The target is a CARD domain-containing protein from Salmonidae, possibly just one domain of it: LPGCSRELTDFKKYKHFVDHHRTALIDRVSQVEPLLDRLLERGIIIQNAYSEVRANRTNQKKMRELFDGPLKACGPKGKDIFLDILMDLEPFLISDLKGE

The starting binder is a nanobody, numbered sequentially along its chain: QVQLVETGGGLVQAGGSLRLSCAASGRTIKFYSLAWFRQAPGTEREFVALIDDDGDTYYADSVKGRFVISRDNDKNMAYLQMNSLKSEDTAIYYCGATVSLNVRDPDDQDPYLYWGQGTQVTVSS

Folding the sequences together gives this model.
Amino acid sequence: LPGCSRELTDFKKYKHFVDHHRTALIDRVSQVEPLLDRLLERGIIIQNAYSEVRANRTNQKKMRELFDGPLKACGPKGKDIFLDILMDLEPFLISDLKGE
Amino acid sequence: QVQLVETGGGLVQAGGSLRLSCAASGRTIKFYSLAWFRQAPGTEREFVALIDDDGDTYYADSVKGRFVISRDNDKNMAYLQMNSLKSEDTAIYYCGATVSLNVRDPDDQDPYLYWGQGTQVTVSS
Repeated sequence: LPGCSRELTDFKKYKHFVDHHRTALIDRVSQVEPLLDRLLERGIIIQNAYSEVRANRTNQKKMRELFDGPLKACGPKGKDIFLDILMDLEPFLISDLKGE
Repeated sequence: QVQLVETGGGLVQAGGSLRLSCAASGRTIKFYSLAWFRQAPGTEREFVALIDDDGDTYYADSVKGRFVISRDNDKNMAYLQMNSLKSEDTAIYYCGATVSLNVRDPDDQDPYLYWGQGTQVTVSS
């Protein structure tokens, strides 16, 4: 989009990929413990949030708390890092969600 | 853990052409936007060109019509064809990768998660 990024008005309504696919990610991410470890290592979540999310019994509850807490609070950069980690841990899931 | 390596830089006369390559390893680039930035001595990195994961391209005003960014996902490569080179194009050129789909400010470097080490382009008059 030539010139669009300099004008900034066209993209205020964009949903981040991870927010668009929230339900599928909650339902289908299996490697939740490694994901949380990577998020902590990269500074996306702090130790208290990491511990609280890990305390949930199921992957679905962990993912839901992650989305509703620390991920909701982070900006686009944090969500980019979250997606980057998922590309490493869950490559087939991400490929499927992108339609490939 | 994507590693990016730029090649193709060198010395060229004004009006000449160069083609830069950005080779990626560790993960396929097909889900990434790829960009070229450049940095002349004593300046901040400035945006040159971006190609998103759908293949749409964006250029800085200073290079429009002269530079062409492209990608080859099968080879895990991005390219910058630089034509009609000017002395003000002299800089270190860096390849960057981002998963962000929102290119709001092309000069914003914060979304880029991976960078190459750069390749020198020197344009002599």

Every structure and every effect on binding described here comes from computer prediction, and none has been measured.

## Trial 1: Two tryptophans

In the binder's CDR1, Tyr32 hydrogen-bonds to target Asp84 and rests against Met87, while Val103 in CDR3 only grazes target Phe11. What happens with Tyr32Trp and Val103Trp?

The design is predicted to bind far better and becomes the parent for further swaps. Trp32 keeps the hydrogen bond, and Trp103 merely brushes target Tyr14. As the binder shifts, its Arg27 and Val99 gain contacts with target Asp84, and its Phe31 reaches target Pro91. Closer seating may explain the gain, but neither swap can be credited alone.

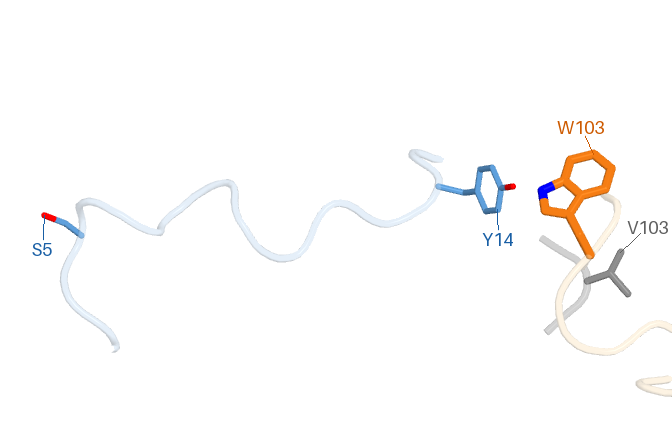
Val103Trp near target Ser5 and Tyr14, with the old side chain gray, the new one orange and target residues blue. The close-ups each come from a single predicted structure, whose polar contacts are dashed; the text follows the consensus of the predictions, so the two can differ.

## Trial 2: Position 58

The binder's Tyr58, in CDR2, makes no lasting contact with the target. Does Tyr58Met matter?

Predicted binding is essentially unchanged, and the parent stays. Methionine makes no lasting contact either, so there is probably little to gain or lose in this pose.

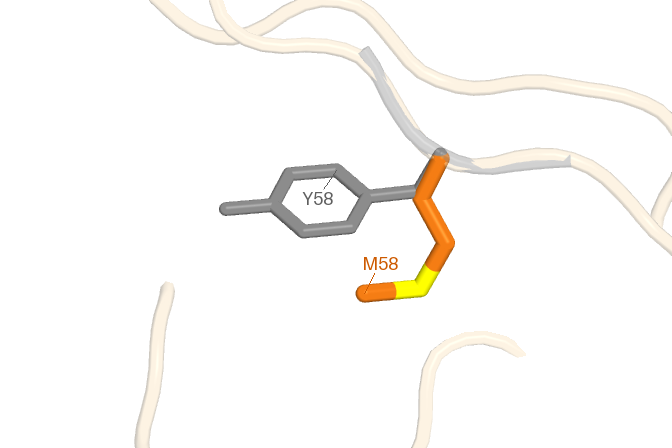
Tyr58Met, with the old binder overlaid on the new pose and no target residue close enough to draw.

## Trial 3: CDR1 and CDR2 together

The binder's Phe31 lies against target Met87, Pro91, Ile94, Ser95 and Lys98, and its Asp53 forms a salt bridge with that lysine. How do Phe31Leu and Asp53Glu fare?

The pair is predicted to bind worse and is dropped. In a shifted pose, Glu53 keeps the salt bridge. Leu31 touches target Met87 and makes a backbone hydrogen bond with Lys98, but leaves the rest of the patch. Losing the ring's broad coverage is the likelier cause, though the swaps are not separated.

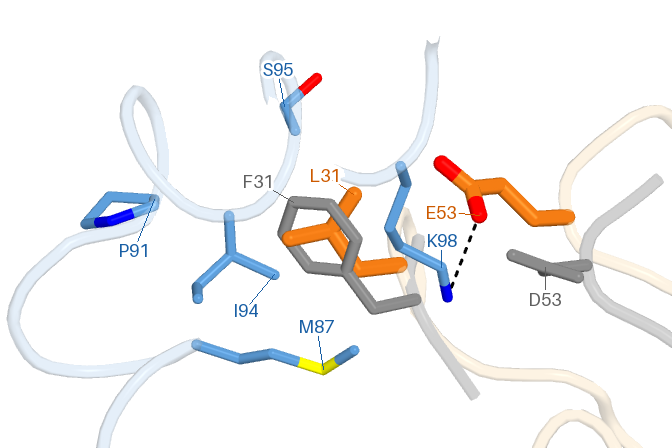
Phe31Leu and Asp53Glu beside target Met87, Pro91, Ile94, Ser95 and Lys98.

## Trial 4: Positions 27 and 31

The binder's Arg27 forms salt bridges with target Asp84 and Asp88 and hydrogen-bonds to the Asp84 backbone. Its Phe31 covers the patch around target Met87. What do Arg27Tyr and Phe31Met do?

This variant is predicted to bind far worse, with no reliable placement on the target. Tyrosine has no positive charge to offer the aspartates, and methionine lacks a flat ring. Either loss could be responsible.

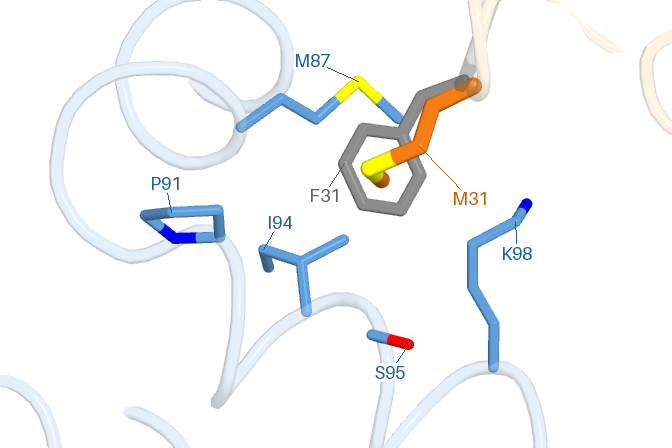
Phe31Met overlaid on the parent's pose, with target Met87, Pro91, Ile94, Ser95 and Lys98.

## Trial 5: Leucine at 99

Val99, in the binder's CDR3, nestles against Asp80, Leu83, Asp84 and Met87 on a target helix. What is the effect of Val99Leu?

The prediction is for far worse binding, and no dependable pose emerges. Leucine is also hydrophobic, but it is longer and branches farther from the backbone, so the space may be too tight for it.

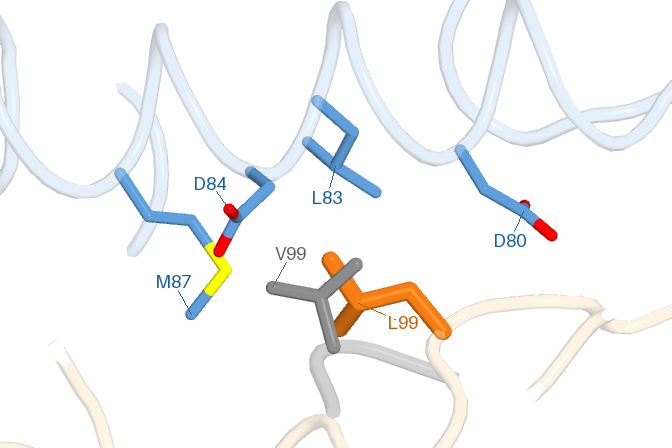
Val99Leu beside target Asp80, Leu83, Asp84 and Met87.

## Trial 6: Isoleucine at 99

Isoleucine branches where valine does and has one more carbon. How does Val99Ile fare against that same target helix?

It too is predicted to bind far worse. Ile99 touches the same residues, but the binder moves. Its Trp32 loses the hydrogen bond to target Asp84, Phe31 leaves target Pro91, and Leu113 leaves target Ile81. New contacts with target Phe11 and His16 do not compensate. Even a little extra bulk seems to unseat the neighbors.

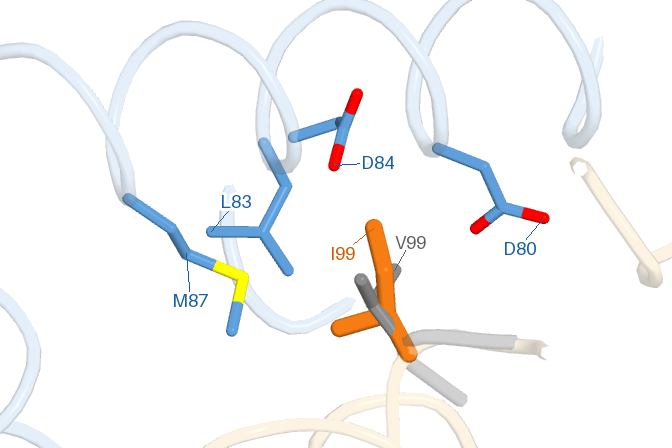
Val99Ile with target Asp80, Leu83, Asp84 and Met87, the old binder overlaid on the new pose.

## Trial 7: Polar side chains in CDR3

The binder's Val99 meets both acidic and hydrophobic target residues, and its Tyr112 just skims target Lys77. What follows from Val99Asn with Tyr112Glu?

The pair is predicted to bind far worse and cannot be placed with confidence. Asparagine probably suits target Leu83 and Met87 poorly, consistent with a site that wants valine's shape and hydrophobicity. Glu112 may share the blame.

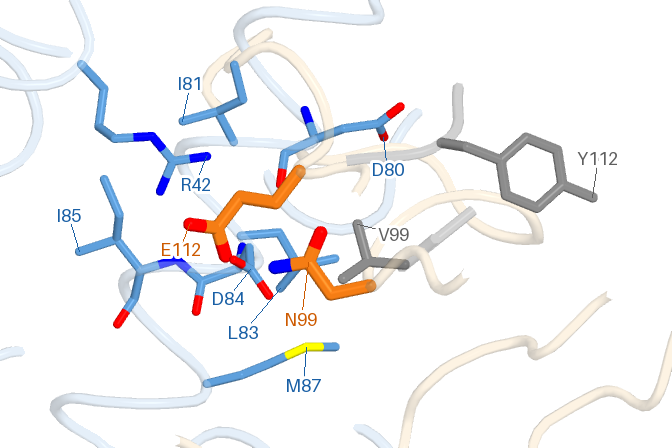
Val99Asn and Tyr112Glu overlaid on the parent's pose, near target Arg42, Asp80, Leu83, Asp84 and Met87.

## Trial 8: Positions 27 and 113

The binder's Arg27 pairs with target Asp84 and Asp88, while its Leu113 lies along target Lys77, Asp80, Ile81 and Asp84. What about Arg27Lys with Leu113Asn?

Far worse binding is predicted, again without a trustworthy pose. Lysine keeps the charge but lacks arginine's broad hydrogen-bonding tip, and asparagine gives up a hydrophobic surface. Either change, or both, may matter.

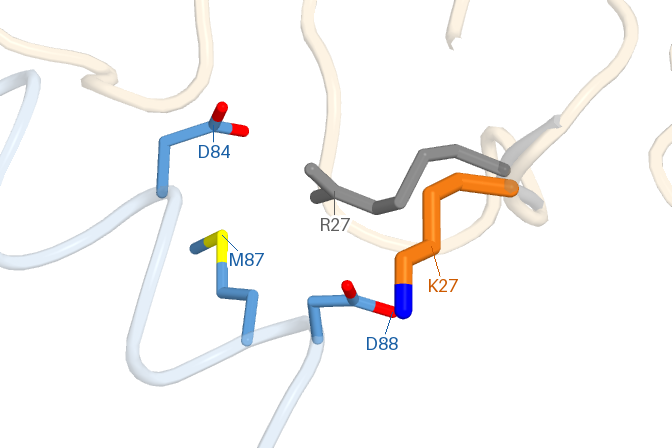
Arg27Lys overlaid on the parent's pose, with target Asp84, Met87 and Asp88.

## Trial 9: Isoleucine at 31

The binder's Phe31 spans the target surface from Met87 to Lys98. What does Phe31Ile do by itself?

It is predicted to bind far worse, and the complex has no convincing pose. This swap isolates position 31. Taken with the leucine and methionine variants, it suggests that the patch needs the ring's size and flatness as well as hydrophobicity.

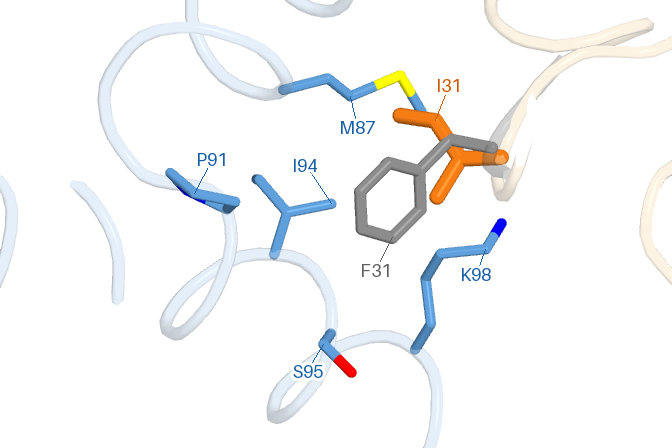
Phe31Ile overlaid on the parent's pose, with target Met87, Pro91, Ile94, Ser95 and Lys98.

## Trial 10: The proline at 111

Pro111, in the binder's CDR3, makes only glancing contact with target Asp80. Does Pro111Ser change anything?

The variant is predicted to bind better and becomes the parent. Ser111 hardly touches Asp80 either, but the pose changes. The binder's Phe47 meets target Leu8 and its Tyr58 meets target Arg6 and Phe11, although its Asp110 loses a backbone hydrogen bond to target Lys77. Removing proline's rigid ring may let the loop settle differently.

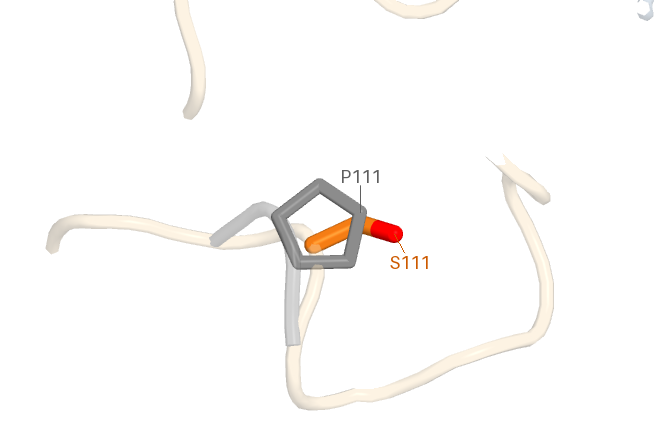
Pro111Ser, with the old binder overlaid on the new pose and no target residue close enough to draw.

## Trial 11: Two phenylalanines

In the binder's CDR2, Leu50 now rests on target Phe11, and Tyr59 brushes target Ser5. How do Leu50Phe and Tyr59Phe fare?

They are predicted to bind worse and are not kept. Neither new ring holds a contact. The binder's Phe47 and Tyr58 both leave target Leu8, while its Leu101 moves onto target Phe17, Met87 and Lys98. The swaps may disturb the fit near the target's N-terminus.

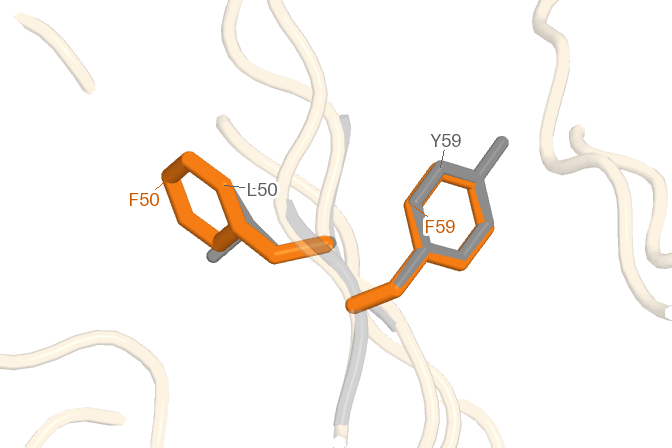
Leu50Phe and Tyr59Phe, with the old binder overlaid on the new pose and no target residue close enough to draw.

## Trial 12: Tryptophan at 104

The binder's Arg104 leans on target Pro76 and forms a salt bridge with Asp80. What does Arg104Trp bring?

Worse binding is predicted, so arginine stays. Trp104 only grazes target Phe11, and the binder's Trp103 loses contact with Asp80. Although binder Asp110 regains its backbone hydrogen bond, the lost charge pair probably matters more.

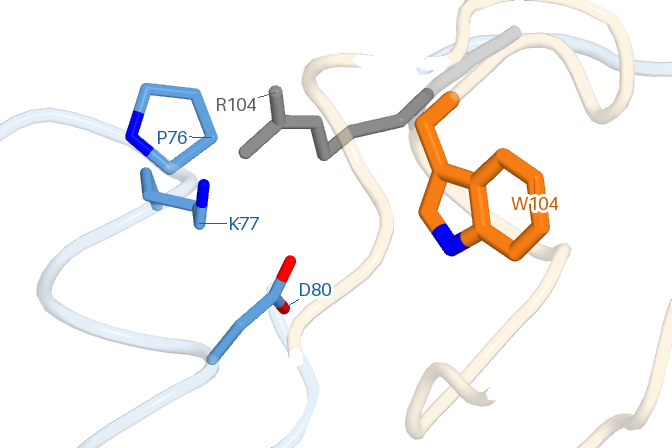
Arg104Trp near target Pro76, Lys77 and Asp80.

## Trial 13: Positions 58 and 101

In this parent, the binder's Tyr58 touches target Arg6, Leu8 and Phe11, and its Leu101 also touches Phe11. What comes of Tyr58Met with Leu101Arg?

The pair is predicted to bind better, and this design becomes the parent. Met58 makes no lasting contact, and Arg101 sits near the like charge of target Lys98. The shifted binder restores Asp110's backbone hydrogen bond to target Lys77, and loses both a repulsion and a salt bridge at target Glu7. These contacts do not clearly explain the gain. Tyr58Met was neutral earlier, but in another pose, so the credit remains uncertain.

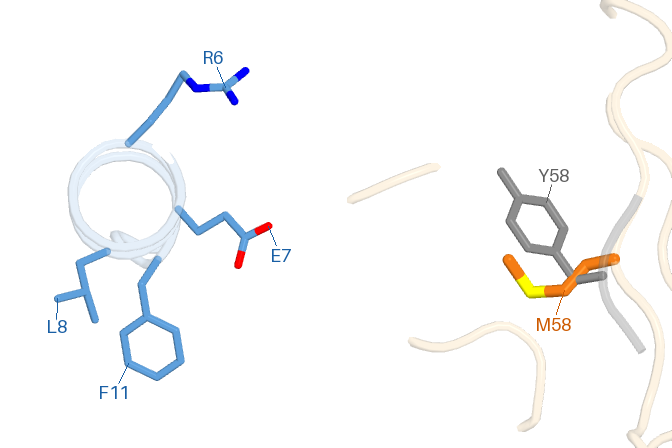
Tyr58Met near target Arg6, Glu7, Leu8 and Phe11.

## Trial 14: Positions 100 and 110

The binder's Ser100 skims target Asp80, and its Asp110 holds target Lys77 through a salt bridge and a backbone hydrogen bond. What do Ser100Asn and Asp110Tyr do?

This design is predicted to bind worse and is set aside. Tyr110 loses both bonds, and Asn100 makes only faint contacts. The binder's Trp103 also loses its hold on target Phe17 and Asp80, and its Arg104 leaves target Pro76. Both the missing charge and crowding at position 100 are plausible causes.

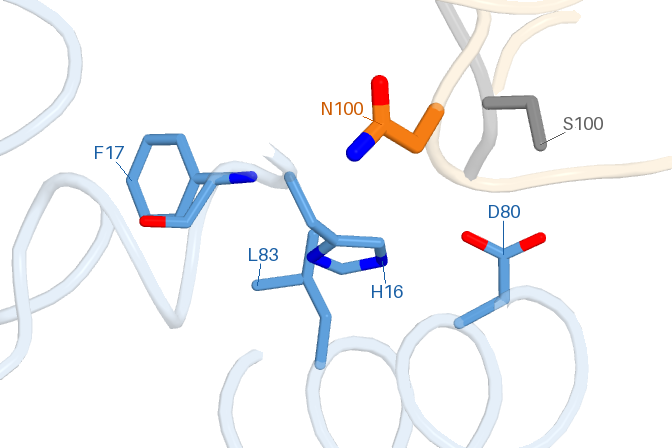
Ser100Asn near target His16, Phe17, Asp80 and Leu83.

## Trial 15: Glycine at 101

The binder's Arg101 lies close to target Lys98, and both are positive. How does Arg101Gly fare?

It is predicted to bind worse, so arginine remains. Gly101 has no lasting contact, and the pose shifts. The contacts do not account for this, since a possible repulsion is gone. Glycine may leave the loop too flexible.

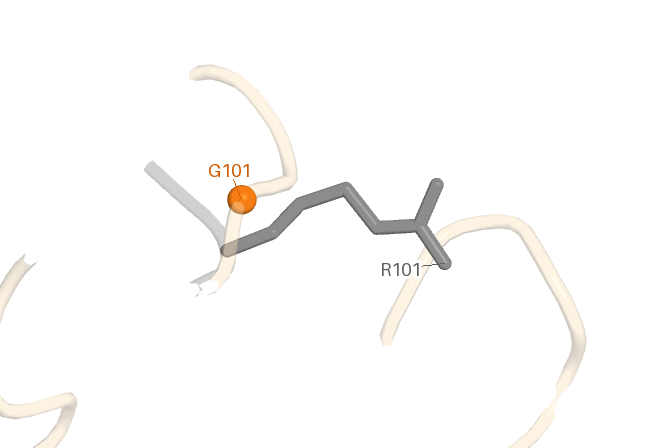
Arg101Gly, with the old binder overlaid on the new pose and no target residue close enough to draw.

## Trial 16: Positions 102 and 104

The binder's Asn102 rests against target Tyr14, and its Arg104 engages target Pro76 and Asp80. What is the result of Asn102Asp with Arg104Tyr?

The pair is predicted to bind far worse and is discarded. Neither new residue keeps a contact. The binder's Trp103 trades target Phe17 and Asp80 for Tyr14, and its Arg101 takes over the salt bridge to Asp80 without making up the loss. As in trial 12, a ring seems a poor substitute for Arg104, though Asp102 may contribute.

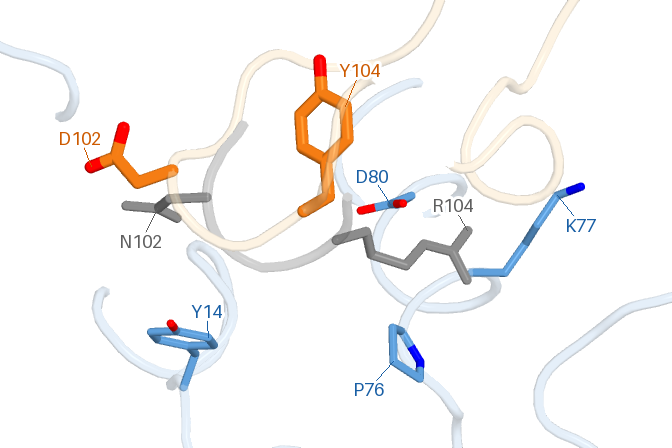
Asn102Asp and Arg104Tyr near target Tyr14, Pro76, Lys77 and Asp80.

## Trial 17: The hydroxyl at 114

The binder's Tyr114 lies against target Asp84 and hydrogen-bonds to it. Does Tyr114Phe, which removes only the hydroxyl, make a difference?

It is predicted to bind far worse and is not kept. The ring still touches Asp84, but the hydrogen bond disappears and the binder shifts. That bond probably helps anchor the interface.

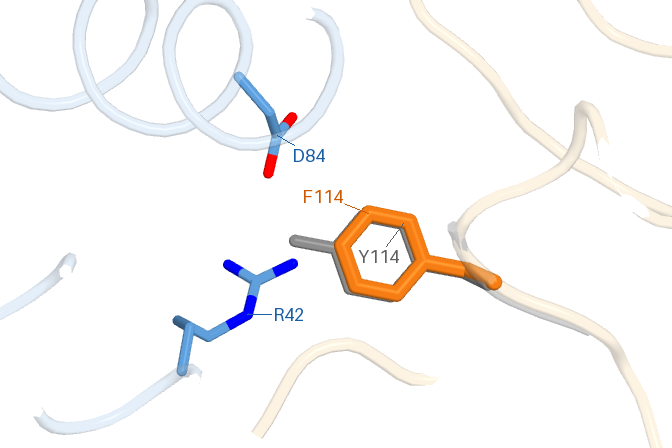
Tyr114Phe with target Arg42 and Asp84, the old binder overlaid on the new pose.

## What this target wants

The best design comes from trial 13 and carries Tyr32Trp, Tyr58Met, Leu101Arg, Val103Trp and Pro111Ser. It is predicted to bind far better than the start, with a confidently modelled interface: QVQLVETGGGLVQAGGSLRLSCAASGRTIKFWSLAWFRQAPGTEREFVALIDDDGDTMYADSVKGRFVISRDNDKNMAYLQMNSLKSEDTAIYYCGATVSRNWRDPDDQDSYLYWGQGTQVTVSS

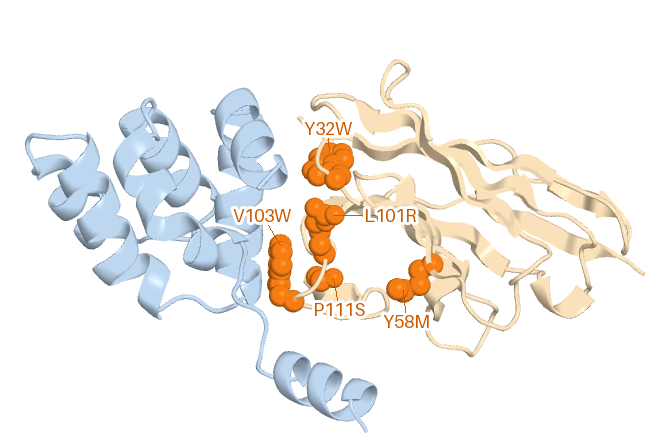
The final complex, with the target pale blue, the binder pale orange and side chains that differ from the start as orange spheres.

The predictions favor a binder that meets the target's acidic helix with positive charges and hydrogen-bond donors. Binder Arg27, Trp32 and Tyr114 converge on target Asp84, with Arg27 also reaching Asp88. Binder Arg104 pairs with target Asp80, and binder Asp110 complements target Lys77. Single swaps give the firmest support to Tyr114 and Arg104.

Shape matters too. The predictions favor a compact valine at binder position 99 and an aromatic ring at 31, over the patch from target Met87 to Lys98. In the final model, binder Trp103 rests against target His16, Phe17 and Leu83, and binder Leu113 against target Ile81, though neither was tested alone. Serine is preferred to proline at binder position 111.

The changes to avoid in the binder, according to these predictions, are extra bulk at 99, a non-aromatic side chain at 31, a ring in place of Arg104, glycine at 101 and loss of the hydroxyl at 114.